# Tuning a helical minibinder against a Nostoc cupin

An exposed β-sheet is an awkward surface to bind: a helix must bury nonpolar side chains against it without cutting neighbouring polar groups off from water. The target here, a cupin domain-containing protein from an unclassified Nostoc, offers strands and loops that mix both kinds of chemistry. No binding was measured, and every structure and outcome described comes from computational prediction.

Target sequence: MKKHYCYAIQVNQTPSEEELKDLDIFNYPIWTKEVSDIAQVYDADKLCYFLEGEVLVNPIWGEPVHIKKGDLVTFHAGVSSTWQVKSDVKIHYCYPD

Starting binder, 67 residues: QSAAERLLKEMKRAGREFPDSKSLNLLIEEFEAAIAKANEEEKKKIVKMFKMILAAMIELLEEKRRQ

Here is the predicted structure of the unmutated complex.
Amino acid sequence: MKKHYCYAIQVNQTPSEEELKDLDIFNYPIWTKEVSDIAQVYDADKLCYFLEGEVLVNPIWGEPVHIKKGDLVTFHAGVSSTWQVKSDVKIHYCYPD
Amino acid sequence: QSAAERLLKEMKRAGREFPDSKSLNLLIEEFEAAIAKANEEEKKKIVKMFKMILAAMIELLEEKRRQ
């Protein structure tokens, strides 16, 4: 098995209302993206709550990740991927410490 | 020269400019491994994916260097 330095993408498909409130996620900026193919790279952890849309994320290391409306997702520092944005996305995001 | 060979050359040039980037070094290594075992149709998809990621990674590295 080959060792790599990329970190995982963590998906919580059922975040509770209390969990979202404790994170204060709805006070963070919104990012939007139309149907497209894009690349995403991260030098710090990024927390995303998907308000709308559907994305297939293809990391360079690991299995594809399907993300949809209602998912709370952490992209760990070092992840490099392409996104197939399948329907227009709307995301609250922040850089947790 | 092929699209894969052109991209690898570009990636290695970027690697010389950012020699301490673990992410870029990993990207180059993963590209070489993926191309080595790919058929021609798979190579086209791999080149497209890694070209997009390389561009995003260079942008991030340039931004960090200015901070």
């Amino acid at each position: 098995m080959k060792k790599h330095y990329c970190y995982a993408i963590q998906v919580n498909q059922t975040p509770s209302e209390e969990e979202l409130k404790d994170l204060d996620i709805f006070n963070y900026p919104i990012w939007t993206k139309e149907v497209s193919d894009i690349a995403q790279v991260y030098d710090a952890d990024k927390l995303c709550y998907f308000l709308e849309g559907e994305v297939l994320v293809n990391p360079i290391w690991g299995e594809p990740v399907h993300i949809k409306k209602g998912d709370l997702v952490t992209f760990h520092a070092g992840v490099s991927s392409t996104w197939q944005v399948k329907s227009d996305v709307k995301i609250h995001y922040c850089y947790p410490d | 020269q092929s699209a894969a060979e052109r991209l690898l050359k570009e990636m290695k040039r970027a690697g010389r400019e950012f020699p301490d980037s673990k992410s870029l070094n990993l990207l180059i290594e993963e590209f070489e491994a993926a191309i080595a075992k790919a058929n021609e149709e798979e190579k086209k998809k791999i080149v497209k994916m890694f070209k997009m990621i390389l561009a995003a990674m260079i942008e991030l590295l340039e931004e960090k260097r200015r901070q």

Binder helix 2 lies mainly against the target loop carrying I60 and W61, while helix 3 crosses the strands around target V41 and T82. All mutations are in the binder. Each round modifies the current lead, initially the starting design, and is compared with it.

## Round 1: L26K, A33I, K44E

Binder L26 packs against target H4, while A33 in helix 2 and K44 in helix 3 have no steady contact.

Predicted binding is improved, and all three mutations are carried forward. I33 reaches target W61, K26 just brushes target G78, and E44 stays clear of the interface. Binder L27 loses its packing on target I60. Extra nonpolar cover for the tryptophan may explain the gain, though no mutation is tested alone.

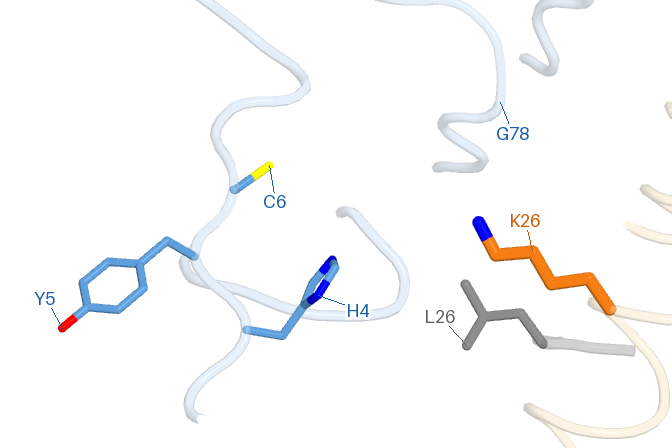
L26K near target H4, Y5, C6 and G78, with the old side chain gray, the new one orange and target residues blue. Dashes in these pictures mark polar contacts in a single prediction; only those that persist from model to model count as bonds in the text.

## Round 2: S23L, E29L, A34L

Within helix 2, S23 and E29 make no steady contact, and A34 only grazes target W61.

The variant ranks higher and becomes the current lead, keeping all three leucines. L23 packs against target D43 and G78, L34 takes over from I33 on target W61, and L29 finds no partner. Binder K26 now hydrogen-bonds to the target G78 backbone. Helix 2 seems better supported, with a leucine at each end of its contact surface.

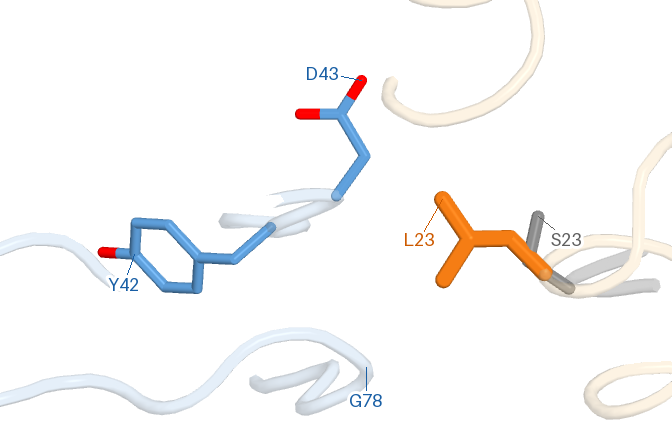
S23L beside target Y42, D43 and G78.

## Round 3: L27W, E30W, L34V

Binder L27 lightly touches target I60. E30 packs on target I60 and W61 and hydrogen-bonds to W61, which L34 also covers.

This design scores far below the current lead and is dropped. Both new tryptophans pack on the loop, and W30 bonds to the target I60 backbone, but V34 loses contact. Binder K26 leaves target G78 for Y7 and W61. Two bulky rings may shift the helix at the expense of its earlier contacts.

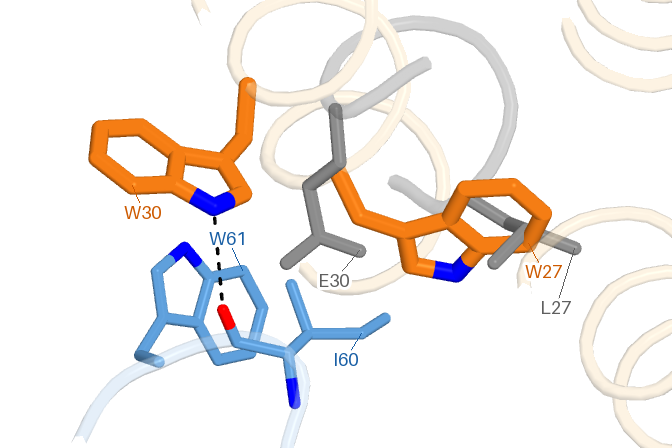
E30W and L27W with target I60 and W61.

## Round 4: L27E, L34Y, I53S

Binder L27 skims target I60 and L34 rests on W61. In the middle of helix 3, I53 packs against target I60, S80, S81 and T82.

Predicted binding is sharply reduced, so the current lead stays. The model cannot place the variant reliably, leaving no contacts to interpret. Serine plausibly leaves a polar gap where isoleucine bridges loop and strand.

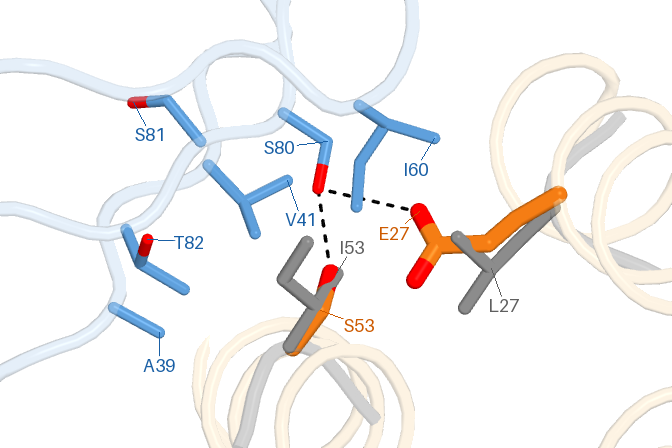
I53S and L27E with target A39, V41, I60 and S80 to T82.

## Round 5: F50M, I53V, M57L

Along helix 3, F50 touches target I60, I53 spans I60 and S80 to T82, and M57 lies on target V41.

The variant ranks lower and is set aside. M50 and L57 keep the same partners, but V53 makes only glancing contacts, and binder M49 loses target P59. Being one carbon shorter, valine probably underfills the space.

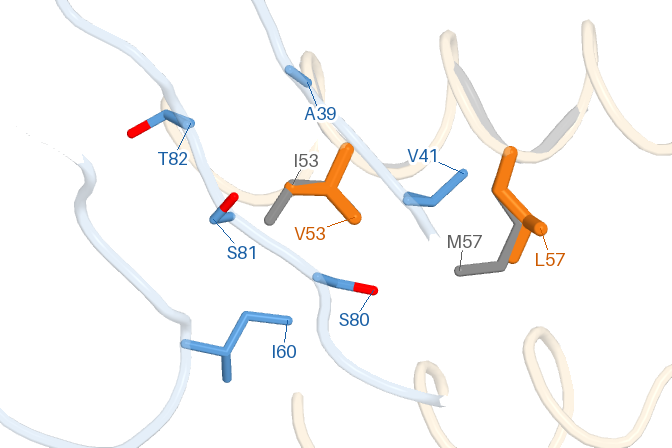
I53V and M57L with target A39, V41, I60 and S80 to T82.

## Round 6: L23K, L34R, L60K

Three binder leucines become basic: L23 on target D43 and G78, L34 on target W61, and L60, in helix 3, on target V41 and D43.

The result scores far below the current lead and is discarded. K23 forms a salt bridge with target D43 and bonds to the Y42 backbone. R34 trades target W61 for packing and a backbone bond at I60, K60 retains only V41, and binder K26 loses its hydrogen bond. The new polar links, competing with water, may not repay the lost packing.

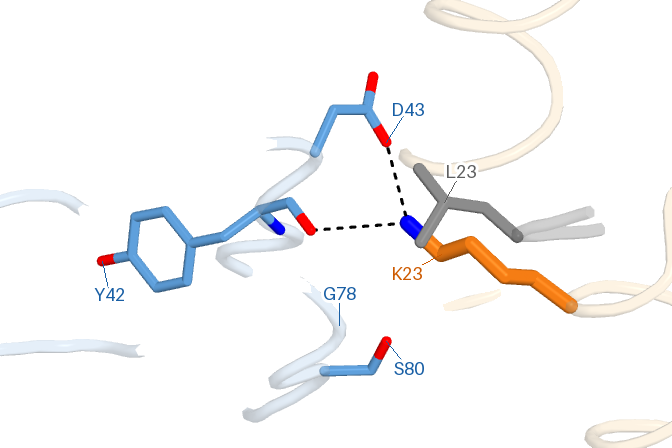
L23K with target Y42, D43, G78 and S80.

## Round 7: E30L, M52W, A56Y

Binder E30 holds the target I60–W61 loop. In helix 3, M52 packs on target D37, I38 and T82, and A56 on target A39 and V41.

Predicted binding is greatly reduced, and none of these is kept. No dependable binding mode emerges. Large rings may hold helix 3 off the sheet, especially where only an alanine sits in the current lead, and leucine cannot make the E30 hydrogen bond.

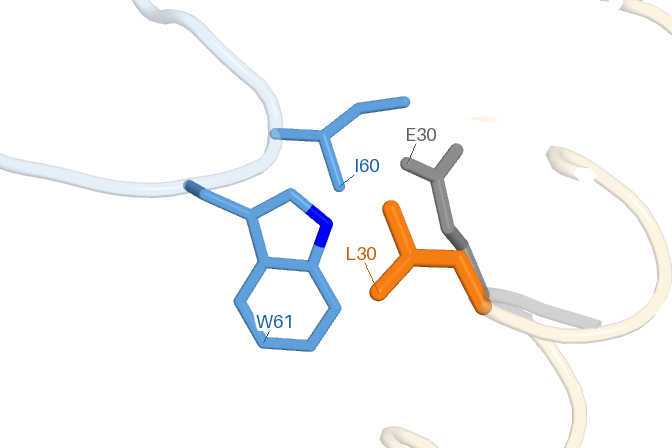
E30L with target I60 and W61, the variant laid onto the earlier design's pose.

## Round 8: M52V, M57Y, L60Y

In helix 3, M52 covers target D37, I38 and T82, M57 meets V41, and L60 meets V41 and D43.

This combination ranks far lower and goes no further. Y60 packs on target V41, Y42, D43 and Y95 and hydrogen-bonds to D43. However, V52 touches only target I38 and A39, Y57 scarcely reaches V41, and binder L23 loses target G78. The broad tyrosine contact may come with a poorer fit elsewhere.

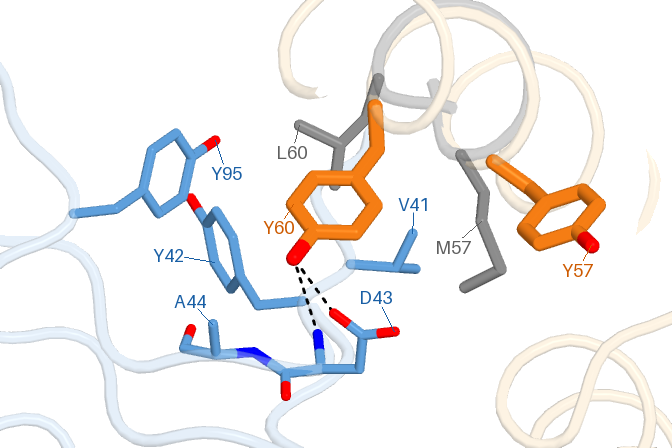
L60Y and M57Y with target V41 to A44 and Y95, the old binder laid onto the new pose.

## Round 9: E30A, M57F, L60V

Binder E30 packs against and bonds to the target loop, while M57 and L60 share target V41 and L60 also reaches D43.

The variant scores far below the current lead, which stands. A30 keeps only packing on target W61, F57 stays on V41, and V60 hardly reaches either partner. The binder K26 bond also disappears. Shortening two contact residues likely loosens both helices.

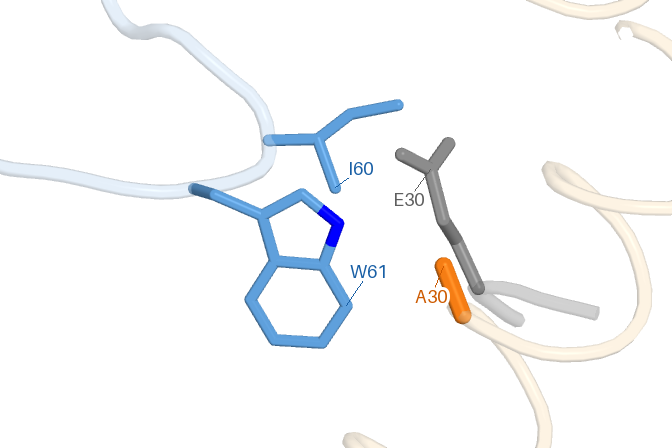
E30A beside target I60 and W61.

## Round 10: E30D, L34F, L60K

Binder E30 and L34 both engage target W61, with E30 also on I60. Binder L60 sits against target V41 and D43.

Predicted binding is essentially unchanged, and the current lead is retained. D30 preserves the packing and hydrogen bond, F34 covers both loop residues, and K60 keeps target V41, although binder K26 loses its bond. Conserving the acid and a nonpolar neighbour apparently suits the loop. Lysine at binder position 60 can be tolerated, which points toward the other two mutations in round 6.

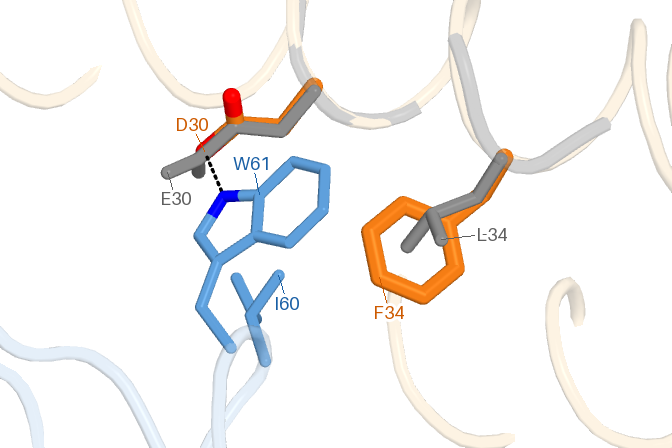
E30D and L34F with target I60 and W61.

## Round 11: L34M, I53E, A56E

Binder L34 lies on target W61, I53 on I60 and S80 to T82, and A56 on A39 and V41.

The design ranks far lower and is not adopted. Its position on the target is uncertain. Burying two carboxylates against a largely uncharged patch would be costly, and is the likeliest explanation.

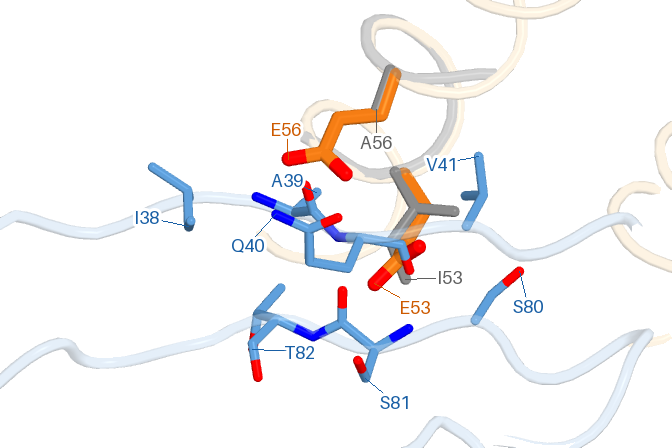
I53E and A56E with target I38 to V41 and S80 to T82, the variant laid onto the earlier design's pose.

## Round 12: I53E, M57N, L60F

These sites run along one face of helix 3: I53 contacts target I60 and S80 to T82, M57 contacts V41, and L60 contacts V41 and D43.

Predicted binding is heavily reduced, leaving the current lead in place. Again the model finds no trustworthy arrangement. I53E is shared with round 11, which suggests that charge fits badly there without isolating its effect.

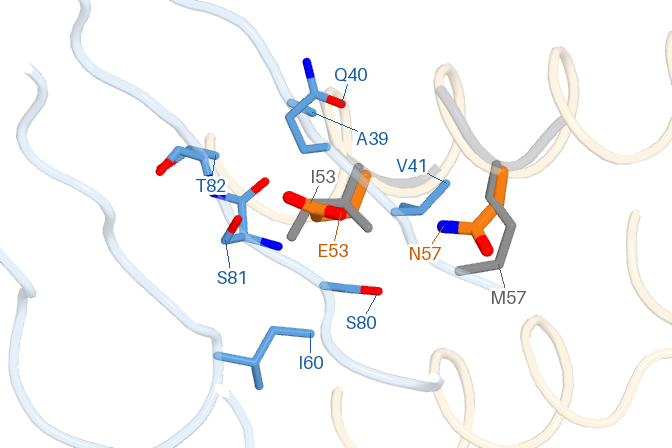
I53E and M57N with target A39 to V41, I60 and S80 to T82, the variant laid onto the earlier design's pose.

## Round 13: K26E, I53M, A56K

Binder K26 bonds to the target G78 backbone, I53 bridges target I60 and S80 to T82, and A56 nestles against A39 and V41.

The variant scores below the current lead and is not kept. E26 makes no steady contact, M53 loses target T82, and both K56 and binder L60 lose target V41. Glutamate cannot donate a hydrogen bond as lysine does, and the long side chain at position 56 may lift helix 3.

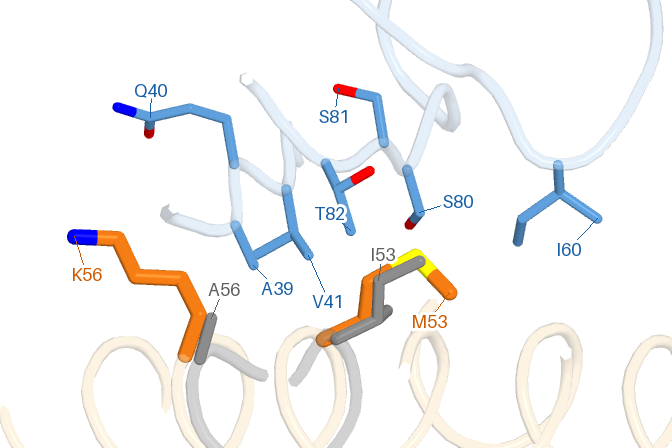
I53M and A56K with target A39 to V41, I60 and S80 to T82.

## Round 14: L23Q, E30W, M49W

Binder L23 packs on target D43 and G78, and E30 engages I60 and W61. M49, in helix 3, touches target P59, I60 and T82.

This design ranks far lower and is dropped. W49 adds target N58 and a hydrogen bond to T82, while Q23 swaps its packing for a bond to the Y42 backbone. W30 packs on target W61 without bonding to it, and binder K26 loses its bond too. The helix 2 losses probably outweigh anything W49 contributes.

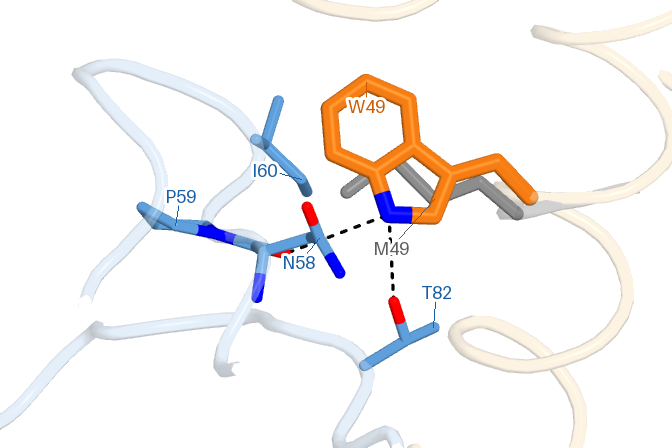
M49W with target N58, P59, I60 and T82.

## Round 15: L23R, L34P, A55P

Binder L23 contacts target D43 and G78, and L34 contacts W61. A55, in helix 3, has no steady partner.

Predicted binding is reduced by a wide margin, so the current lead holds. R23 only brushes target D43, P34 still touches W61, and P55 remains out of contact. Binder K26, M49 and A56 each lose an interaction. Proline lacks the backbone NH that a helix needs, so both helices may be distorted.

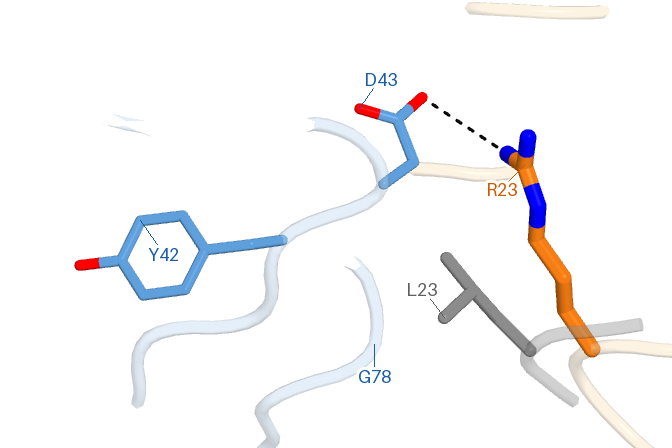
L23R with target Y42, D43 and G78.

## Round 16: L23F, E30M, A56F

Binder L23 rests on target D43 and G78, E30 packs on the loop and bonds to W61, and A56 faces target A39 and V41.

The variant scores far below the current lead and is discarded. No convincing complex is predicted. As in round 7, an aromatic at position 56 accompanies removal of the acid at 30, so crowding and a lost hydrogen bond are both plausible causes.

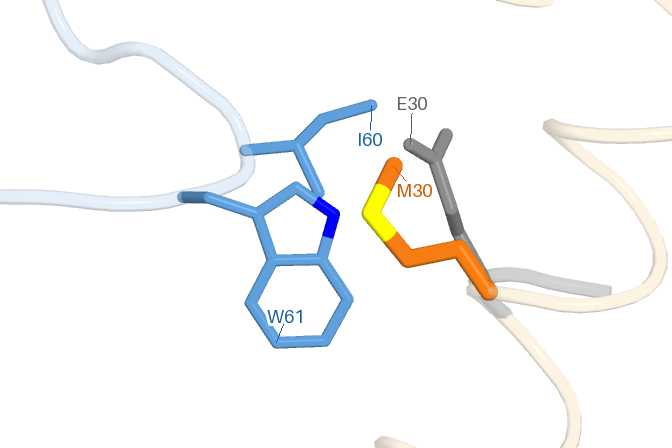
E30M with target I60 and W61, the variant laid onto the earlier design's pose.

## What this target favors

The best design overall comes from round 2 and carries S23L, L26K, E29L, A33I, A34L and K44E. It ranks far higher than the start, and its interface is predicted with confidence.

Final binder: QSAAERLLKEMKRAGREFPDSKLLNKLILEFEILIAKANEEEKEKIVKMFKMILAAMIELLEEKRRQ

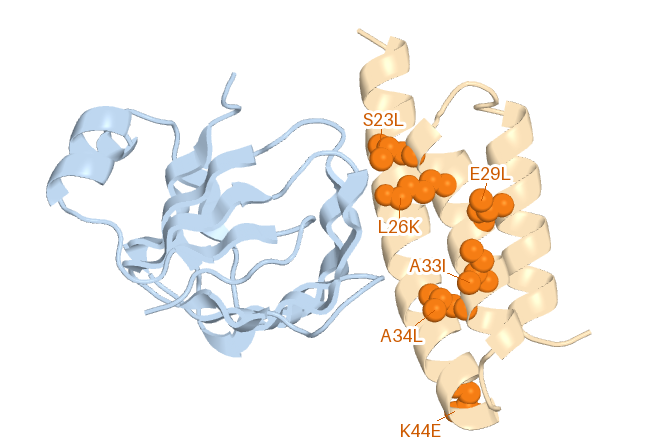
The final complex, with the target pale blue, the binder pale orange and side chains that differ from the start as orange spheres.

Because mutations arrive in threes, preferences at single positions are inferences. On helix 2, the predictions favor leucine at binder position 23 against target D43 and G78, an acid at 30 to hydrogen-bond with target W61, and leucine or perhaps phenylalanine at 34 to cover that ring. The binder K26 backbone contact appears dispensable, given round 10.

On helix 3, they favor a nonpolar stripe: isoleucine at binder position 53 between the target loop and S80 to T82, flanked by M49, F50 and M52, with a small alanine at 56. Binder M57 and L60 cover target V41, though lysine can serve at 60, and binder K64 forms a salt bridge with target D43.

The predictions argue against shrinking or charging binder position 53, enlarging 56, removing the acid at 30 and putting proline in the helices. Extra hydrogen bonds or salt bridges do not rescue the variants that give up close packing to make them.